# A Nanobody Against a Ribonucleotide Reductase Alpha Chain, One Mutant at a Time

Target, the ribonucleoside-diphosphate reductase alpha chain/ribonucleoside-triphosphate reductase from Alkalibacterium (possibly one domain of it): MTGVGFKATKKTLRNLTDIRTNTTLLHSEYKPVPVEKRLENTKVVKMENGYAKIYVGDSKEGWVESLAEYLNLLTKVENEDIHTIKISYNSVRPEGERLKTFGGTASGPAPLQEMFAGIDNVLKNKVDPYLDPIETDDKGYGSVRPVHILDIGNLIGANVVVGGKRIF

Starting nanobody, the first baseline, numbered sequentially along the chain: QVQLQESGGGLVQPGGSLRLSCAASGSIRIIIIAGWYRQTPGNQRELVATIIAGVLIAYADSLKGRFTISRENAENTVYLQMNSLKPEDTAIYYCKYFALLSSGELDDYWGQGTQVTVSS

Predicted starting complex, target first:
């Protein structure tokens, strides 16, 4: 019998929808840095003892990079030893700072904080605990389903777009 | 201004394969979310596959592992590999990007759709 059927071998292949659901998310206290010290691009520093810190860059690219890096820490095998993710918003311009257009002011870091907290809540079954809960295995991985992906997508659209509406 | 253009659709026999691609005209800086949707006459578009930030992937449960979404970083191109095609997969397939443009605009963009027909 060739073992090429999906039931003939136990293959430990990580589904790309598998994501760790037991990682602690912390938000650093917001202490904005001087303008000349603001990072434009997001930076990630992995520390010994299972900590990783994301320094969010002060640009639309930096905001998107911070999302991608957060998801990389939760999904890629090389990051399995990370149990705590701390996000610093100190490079993000403060709420009320003028944008380049008249009448426009910066949102500050709050939309990003809400996005990451919201995603963390989805992964920990805090959004709809009675519907399709994510089941987490012995290694801390859960399989997200379409409803969880839609929730995450809506959080991204609501909180990454500055001044605009999002469509999901 | 950005227009998405699907390619790779067409007529295929049951059990066959097709590879759809989605390419953008114009200056996309970052694709944040990409997805494939399909629509049959008289029905709403339904999600087929999505990829978030190039990392988190999900598929409609009904596909049972027959389809694979992927992304080529260098070309801002998103693919849908469709295997073991069935007549039920006959539909218009649309790509959708939530993307940051070089202009700084951040919005949703839809493709025009490509017909996939699985002959019976």
């Amino acid at each position: 019998m060739t073992g090429v059927g999906f039931k003939a071998t136990k293959k430990t292949l990580r589904n790309l929808t598998d994501i760790r659901t037991n990682t602690t998310l912390l938000h650093s206290e917001y202490k904005p840095v001087p303008v000349e010290k603001r990072l434009e691009n997001t930076k990630v520093v992995k520390m010994e003892n299972g900590y990783a810190k994301i320094y969010v860059g002060d640009s639309k690219e930096g905001w998107v990079e911070s999302l991608a890096e957060y998801l990389n820490l939760l999904t890629k095998v090389e990051n399995e030893d990370i149990h705590t993710i701390k996000i610093s918003y100190n490079s993000v311009r403060p709420e009320g700072e003028r944008l380049k257009t008249f009448g426009g002011t910066a949102s500050g870091p709050a939309p990003l904080q809400e996005m990451f907290a919201g995603i963390d809540n989805v992964l920990k079954n805090k959004v709809d605990p009675y519907l399709d809960p994510i089941e987490t295995d012995d290694k801390g991985y859960g399989s997200v389903r379409p409803v969880h992906i839609l929730d995450i997508g809506n959080l991204i659209g609501a909180n990454v777009v500055v001044g605009g509406k999002r469509i999901f | 201004q950005v227009q998405l253009q699907e390619s790779g659709g067409g007529l295929v026999q049951p059990g066959g394969s097709l590879r759809l691609s989605c390419a953008a005209s114009g200056s996309i800086r970052i694709i944040i979310i990409a997805g494939w949707y399909r629509q049959t006459p008289g029905n709403q578009r339904e999600l087929v596959a999505t990829i978030i930030a190039g990392v988190l992937i999900a598929y409609a449960d009904s596909l049972k592992g027959r389809f694979t979404i992927s992304r080529e970083n260098a070309e801002n191109t998103v693919y849908l590999q469709m295997n073991s095609l069935k007549p039920e997969d006959t539909a218009i397939y649309y790509c959708k990007y939530f993307a940051l443009l070089s202009s700084g605009e951040l919005d949703d963009y839809w493709g025009q759709g490509t017909q996939v027909t699985v002959s019976s």

Nothing here was measured at the bench: the structures and the binding effects alike are computational predictions.

## Isoleucine 32 to threonine, phenylalanine 98 to tryptophan

This double mutant is predicted to bind far worse, so the starting design remains the baseline. In that baseline, the binder's Ile32, in CDR1, packs against the target's Val64, while Phe98, in CDR3, rests on the target's Gly157. The model finds no reliable placement for the mutant, so its new contacts cannot be read. Threonine's polarity probably suits the greasy Val64 poorly, but the two substitutions are not separated.

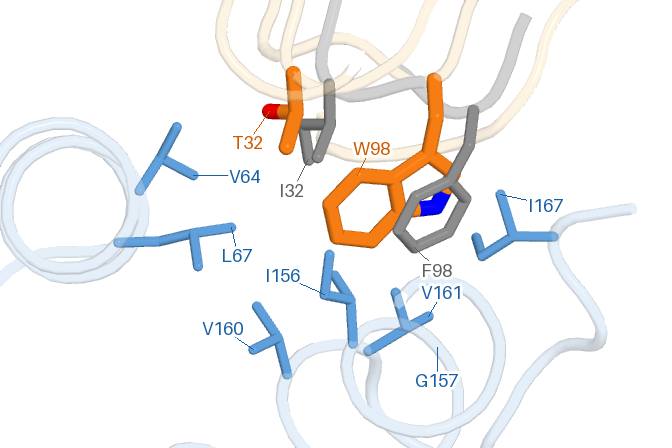
Close-up of isoleucine 32 to threonine and phenylalanine 98 to tryptophan, old side chains gray, new ones orange, and target residues including Val64, Ile156, Gly157 and Val160 blue. The close-ups each come from a single predicted structure, whose polar contacts are dashed; the text follows the consensus of the predictions, so the two can differ.

## Tyrosine 59 to arginine, aspartate 108 to serine

Predicted affinity decreases, and the baseline stays. Tyr59, in CDR2, only grazes the target's Pro146; Arg59 grazes Pro146 and Asn15. In CDR3, Asp108 has no steady partner, whereas Ser108 hydrogen-bonds to the backbone of the target's Arg166. On paper the mutant gains contacts, so they do not explain the loss.

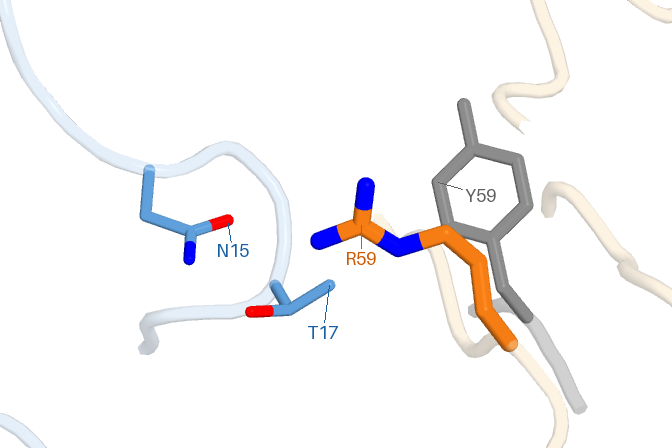
Close-up of tyrosine 59 to arginine, with the target's Asn15 and Thr17.

## Isoleucine 30 to glutamate, aspartate 108 to threonine

The calculation strongly disfavors this pair, and the baseline is unchanged. Ile30, in CDR1, packs on the target's Glu61 and Val64. Glu30 keeps Val64 but loses Glu61; residue 108 lacks a steady contact before and after. A likely reason is charge: a second acid beside Glu61 should be repelled. Still, the threonine at 108 came along and its share is unknown.

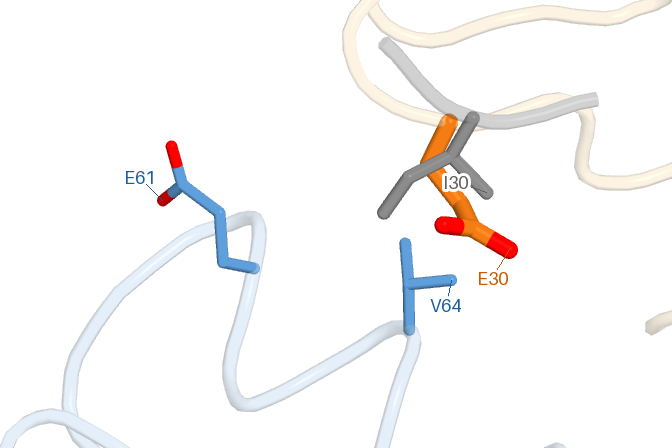
Close-up of isoleucine 30 to glutamate, with the target's Glu61 and Val64.

## Phenylalanine 98 to leucine, aspartate 108 to glutamate

Here predicted affinity is essentially unchanged, so the baseline is kept. The pose shifts, and Leu98 packs on the target's Val161 where Phe98 had packed on Gly157. Glu108, like Asp108, finds no steady partner. One hydrophobic contact replaces another, which may be why the prediction barely moves.

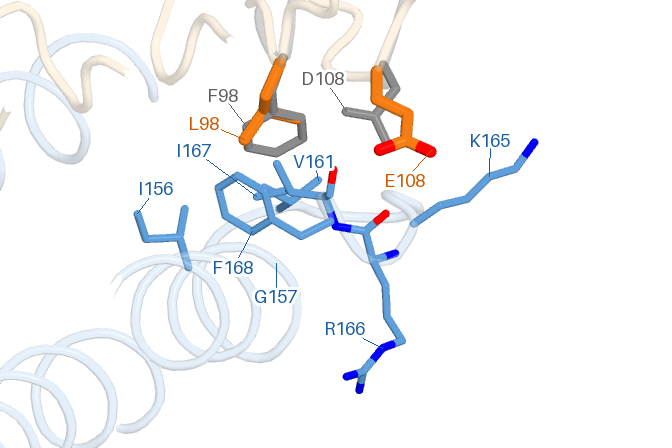
Close-up of phenylalanine 98 to leucine and aspartate 108 to glutamate, with target residues including Ile156, Gly157, Val161 and Arg166.

## Isoleucine 52 to glutamate, valine 55 to threonine

This mutant underperforms the baseline in silico by a wide margin and is not carried forward. Both positions are in CDR2: Ile52 packs on the target's Ile149 and Ile152, and Val55 on Leu71 and Thr75. The mutant has no dependable pose. Burying a charged glutamate against two isoleucines is probably costly, though valine 55 to threonine may contribute too.

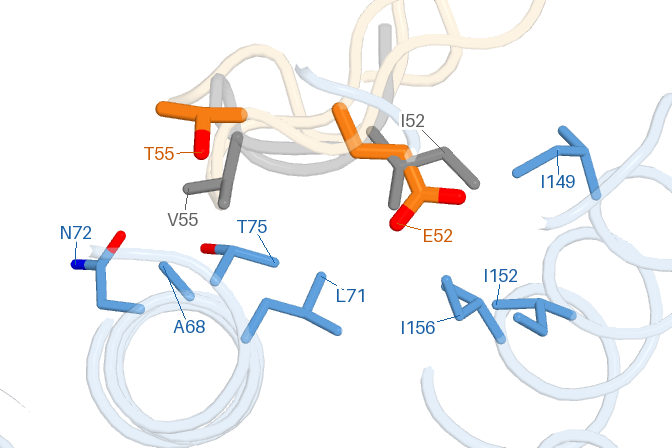
Close-up of isoleucine 52 to glutamate and valine 55 to threonine, laid onto the earlier design's pose, with target residues including Leu71, Thr75, Ile149 and Ile152.

## Isoleucine 33 to valine, isoleucine 52 to glutamine

Again there is a large predicted loss, and the baseline holds. Ile33, in CDR1, packs on the target's Ile156, and Ile52 sits against Ile149 and Ile152. No trustworthy pose emerges for the mutant. Glutamine is uncharged but still polar, a plausible handicap in this hydrophobic spot; what the shorter valine does at 33 cannot be separated from it.

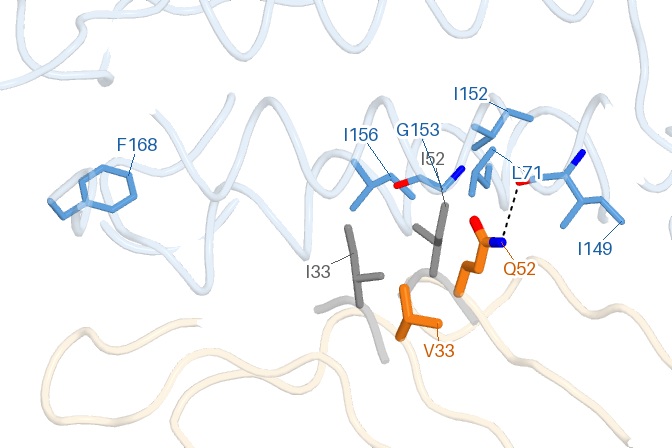
Close-up of isoleucine 33 to valine and isoleucine 52 to glutamine, with target residues including Ile149, Ile152, Gly153 and Ile156.

## Tyrosine 59 to isoleucine

Alone, this substitution leaves the predicted binding about where it was, and the baseline stays. Tyr59 lightly touches the target's Pro146; after a shift in pose, Ile59 lightly touches Thr17 instead. With so little contact either way, the side chain at 59 probably matters little here.

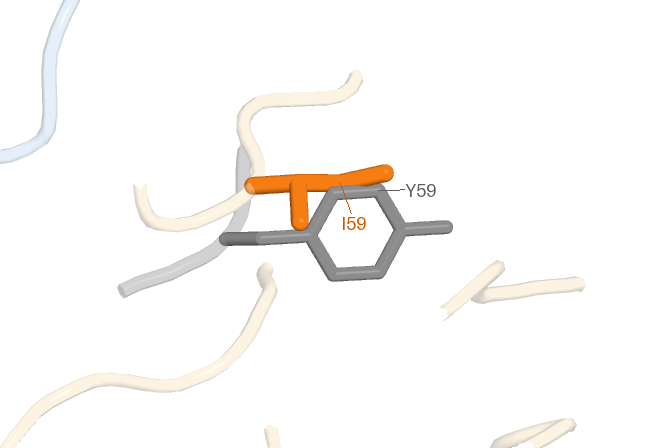
Close-up of tyrosine 59 to isoleucine, with no target residue close enough to be drawn.

## Isoleucine 32 to threonine, leucine 56 to threonine

Predicted affinity falls sharply, leaving the baseline in place. Ile32 packs on the target's Val64, and Leu56, in CDR2, on Thr17 and Ile149. The modelled complex gives no clear position for either threonine. Two hydrophobic side chains become smaller and more polar together, a likely penalty that cannot be divided between them.

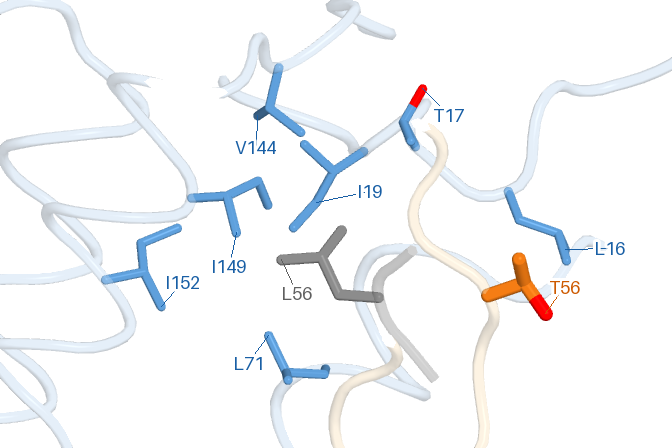
Close-up of leucine 56 to threonine, laid onto the earlier design's pose, with target residues including Thr17, Ile19, Leu71 and Ile149.

## Isoleucine 33 to methionine, leucine 56 to arginine

The mutant is predicted to bind much worse, and the baseline survives. Ile33 had packed on the target's Ile156, and Leu56 on Thr17 and Ile149; the mutant's own contacts remain unresolved. Arginine's charge probably fits badly among hydrophobic neighbors. Methionine stays hydrophobic, but its effect is not isolated.

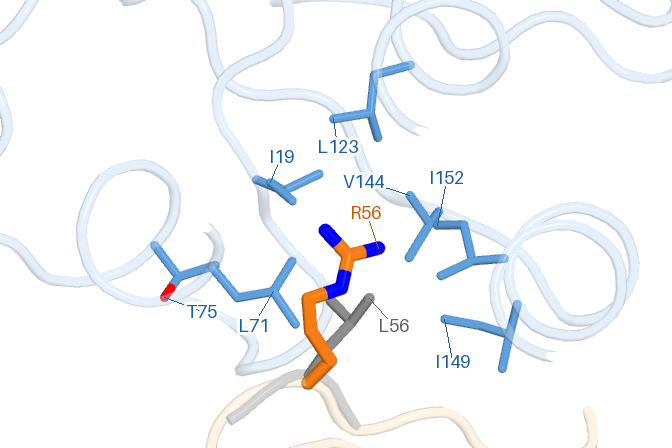
Close-up of leucine 56 to arginine, laid onto the earlier design's pose, with target residues including Ile19, Leu71, Val144 and Ile149.

## Isoleucine 57 to tyrosine

This single substitution is favored by the calculation, and the Tyr57 mutant becomes the new baseline. Residue 57, in CDR2, packs on the target's Leu16 both before and after. The pose shifts, however, bringing the binder's Leu56 against Leu71 and Tyr59 against Thr17. The gain may therefore come from neighbors settling better around the larger aromatic ring, not from a new partner for residue 57 itself.

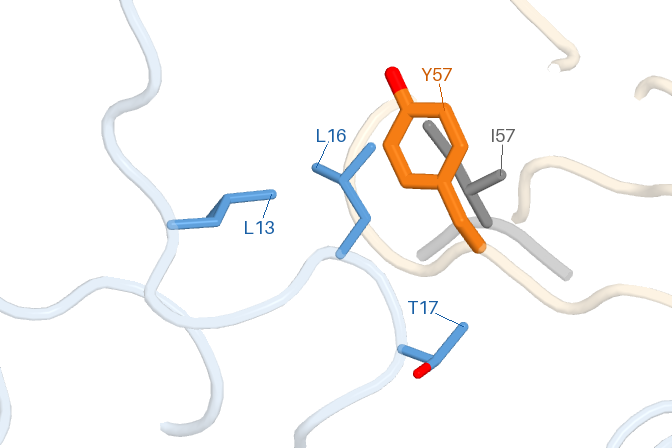
Close-up of isoleucine 57 to tyrosine, with the target's Leu13, Leu16 and Thr17.

## Alanine 58 to tyrosine

Measured against the Tyr57 baseline, the prediction is a near tie, so that baseline stays. Ala58, in CDR2, packs on the target's Ile149; Tyr58 keeps that contact and adds Pro146. As the pose shifts, Ile33 reaches Ile167 and Leu47 reaches Phe168, while Lys96 hydrogen-bonds to the backbone of Ile167. In exchange, Thr50 loses Ile149, Ile52 loses Ile152 and Leu56 loses Val144. Gains and losses may roughly cancel.

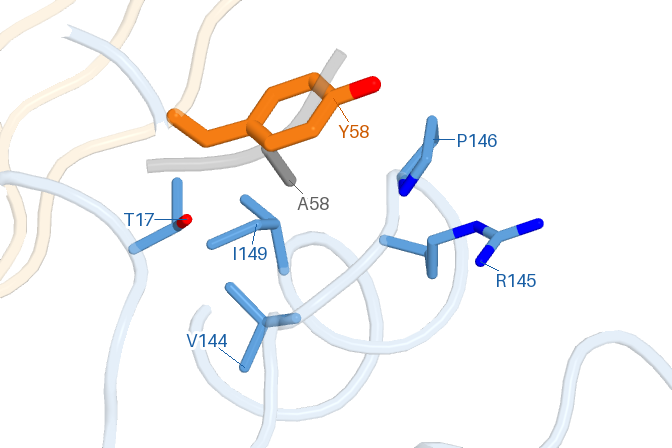
Close-up of alanine 58 to tyrosine, with the target's Thr17, Val144, Arg145, Pro146 and Ile149.

## Isoleucine 32 to tyrosine, alanine 58 to tyrosine

This pair outperforms the baseline in silico and replaces it, with Tyr57 still present. Tyr32 keeps the target's Val64 and adds Ile156 and Val160; Tyr58 packs on Arg145, Pro146 and Ile149. Elsewhere, Arg29 and Ile30 pack on Lys60 and Ile33 on Gly153, while Leu56 loses Val144 and Tyr59 loses Thr17.

The previous mutant is a useful control. Tyrosine 58 alone was neutral on this same background, so tyrosine 32 appears to supply the advantage, at least when Tyr58 is present. A broad aromatic ring probably covers more of this hydrophobic patch than isoleucine can.

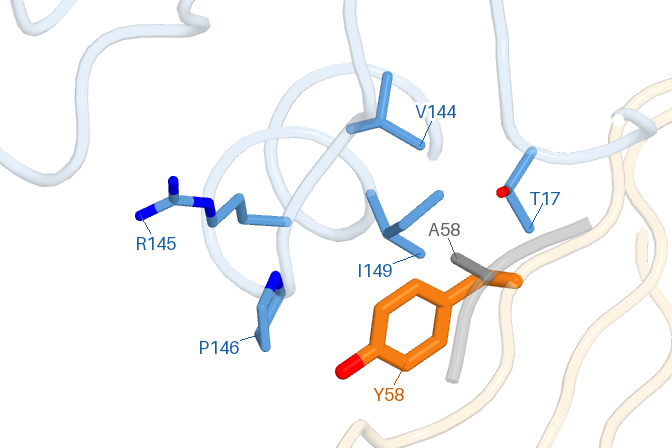
Close-up of alanine 58 to tyrosine, with the target's Thr17, Val144, Arg145, Pro146 and Ile149.

## Tyrosine 58 to tryptophan, phenylalanine 98 to valine

The pair is predicted to bind worse, so the baseline keeps Tyr58 and Phe98. Trp58 hydrogen-bonds to the backbone of the target's Val144 and packs on Val144, Pro146 and Ile149, but gives up Arg145. Val98 loses Phe98's contacts with Ile156 and Gly157. Valine may simply be too small to replace phenylalanine there, though the tryptophan could also be at fault.

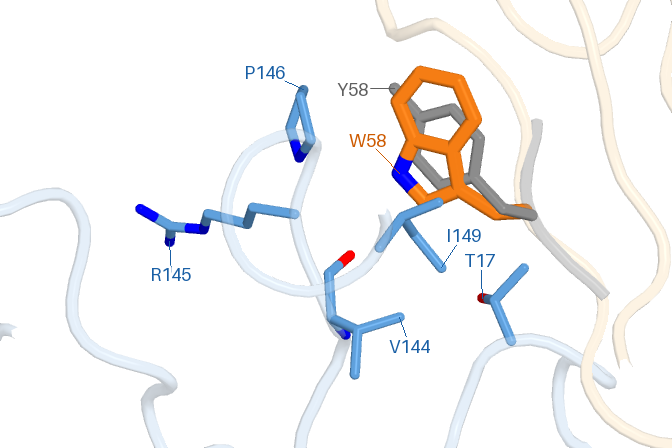
Close-up of tyrosine 58 to tryptophan, with the target's Thr17, Val144, Arg145, Pro146 and Ile149.

## Tyrosine 57 to threonine, glycine 104 to arginine

A large predicted loss follows, and the baseline does not change. Thr57 still packs on the target's Leu16, and both its side chain and its backbone hydrogen-bond to the backbone there. Arg104, in CDR3, has no steady contact, just like Gly104. Leu106 does lose Val160 as the pose shifts, but these contacts do not account for so large a drop.

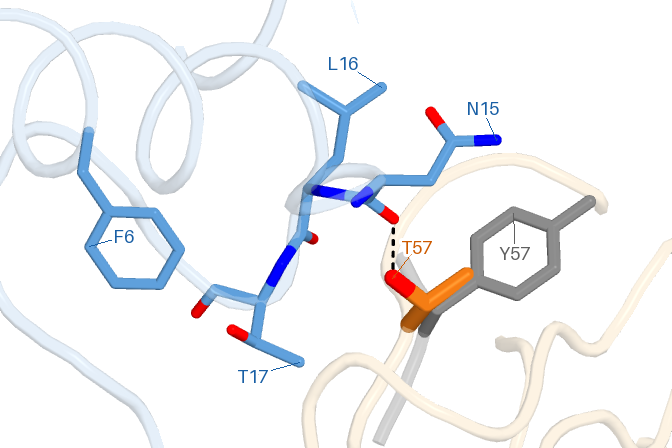
Close-up of tyrosine 57 to threonine, with the target's Phe6, Asn15, Leu16 and Thr17.

## Arginine 29 to tyrosine, threonine 50 to glutamine

The calculation disfavors this mutant, and the baseline remains. Arg29, in CDR1, packs on the target's Lys60 and forms a salt bridge with Glu61. Tyr29 packs on and hydrogen-bonds to Glu61, but cannot replace the positive charge, a probable source of the loss. Residue 50, in CDR2, merely brushes Ile149 either way, while nearby Ile52 lets go of Ile149. The glutamine's part is unresolved.

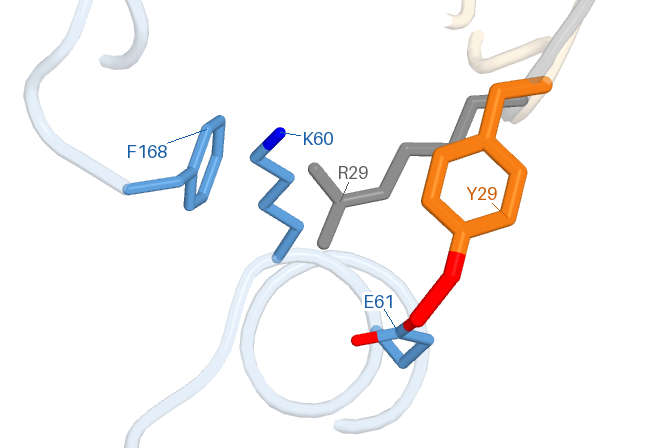
Close-up of arginine 29 to tyrosine, with the target's Lys60, Glu61 and Phe168.

## Glycine 104 to arginine, leucine 106 to isoleucine

Predicted affinity decreases, and the baseline stands. Ile106, in CDR3, keeps Leu106's packing on the target's Val160 and adds Val161. Arg104, by contrast, now lies close to Lys60. Two positive charges near each other offer a plausible explanation, though the pair leaves isoleucine 106 untested on its own.

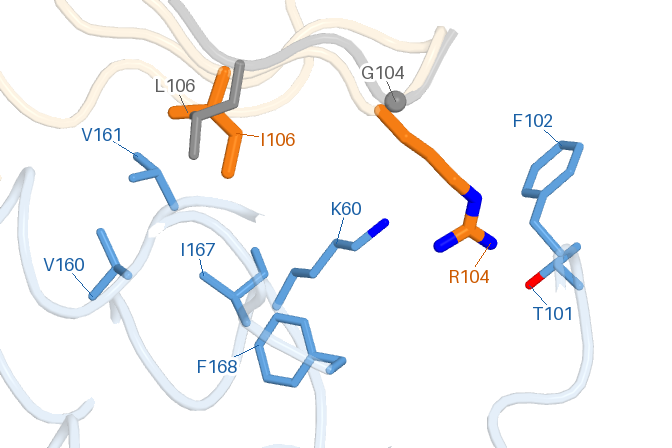
Close-up of glycine 104 to arginine and leucine 106 to isoleucine, with target residues including Lys60, Val160, Val161 and Ile167.

## Tyrosine 57 to isoleucine, tyrosine 59 to alanine

The calculation shows a predicted gain, and this mutant becomes the baseline, keeping Tyr32 and Tyr58. Ile57 only skims the target's Leu16 and Thr17, less contact than Tyr57 made with Leu16. Ala59 touches Thr17 as lightly as Tyr59 did. The pose shifts and Arg29 now packs on Glu61 as well, but the contacts do not clearly explain the improvement. Note that residue 57 returns to its original isoleucine: its preference seems to depend on its surroundings.

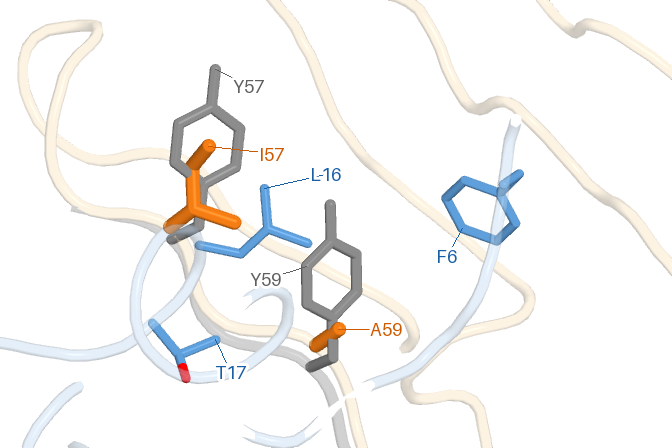
Close-up of tyrosine 57 to isoleucine and tyrosine 59 to alanine, with the target's Phe6, Leu16 and Thr17.

## Isoleucine 52 to phenylalanine, glycine 104 to arginine

This mutant is predicted to bind far worse, and the baseline is retained. Phe52 actually touches more of the target than Ile52: it keeps Ile149 and Ile152 and adds Leu71 and Val144. Yet Arg29 loses its packing on Lys60 and Glu61, and Tyr32 loses Ile156. The bulkier ring may push the binder out of its preferred pose; Arg104, without a steady contact, remains a possible contributor.

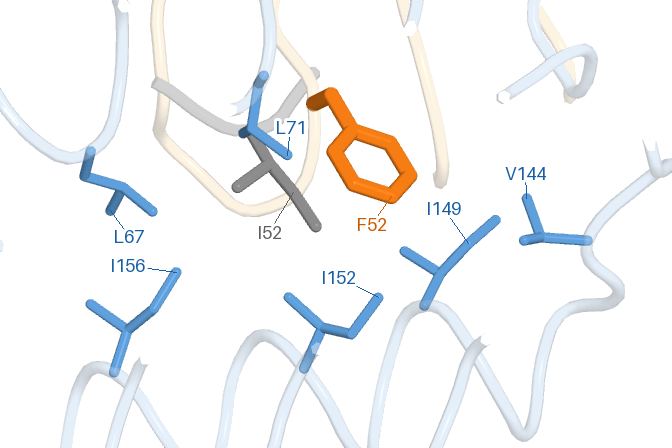
Close-up of isoleucine 52 to phenylalanine, with target residues including Leu71, Val144, Ile149 and Ile152.

## The overall best design

The best design is the baseline that entered that last comparison. It differs from the start by tyrosine 32, tyrosine 58 and alanine 59, and its predicted affinity is far better.

Best nanobody: QVQLQESGGGLVQPGGSLRLSCAASGSIRIIYIAGWYRQTPGNQRELVATIIAGVLIYAADSLKGRFTISRENAENTVYLQMNSLKPEDTAIYYCKYFALLSSGELDDYWGQGTQVTVSS

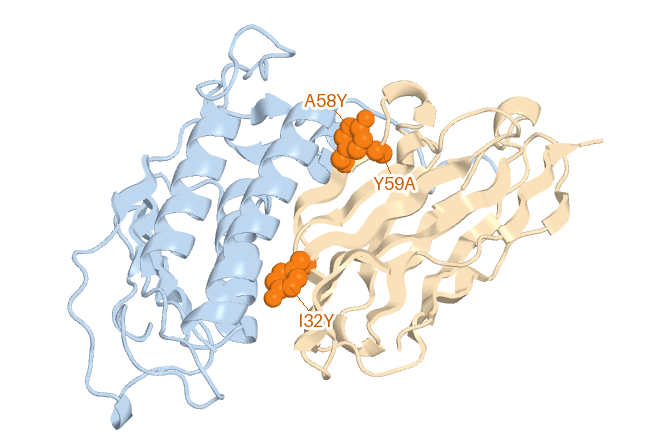
The whole final complex, with the target pale blue, the binder pale orange, and the side chains that differ from the start shown as orange spheres.

## What this target wants from a binder

The predictions favor a hydrophobic center with a positive charge at its edge. In CDR2, Ile52 faces the target's Ile149 and Ile152: glutamate, glutamine and phenylalanine all accompany large losses, so a mid-sized aliphatic looks best, though each arrived with a partner. Leu56 and Val55 also meet hydrophobic surface, and polar replacements there appear only in losing pairs.

In CDR1, tyrosine 32 suits Val64, Ile156 and Val160, while threonine is a poor bet. Keeping Ile33 is prudent, and so is Arg29, which pairs with Glu61. An acid at 30, near that same Glu61, is best avoided.

Tyrosine 58 works alongside tyrosine 32, but is neutral without it. Positions 57 and 59 are more forgiving and depend on context. In CDR3, a hydrophobic residue at 98 and Leu106 are sensible choices, and arginine 104, near Lys60, appears only in losing pairs. More contacts alone do not guarantee a better prediction: what matters is whether the whole pose holds together.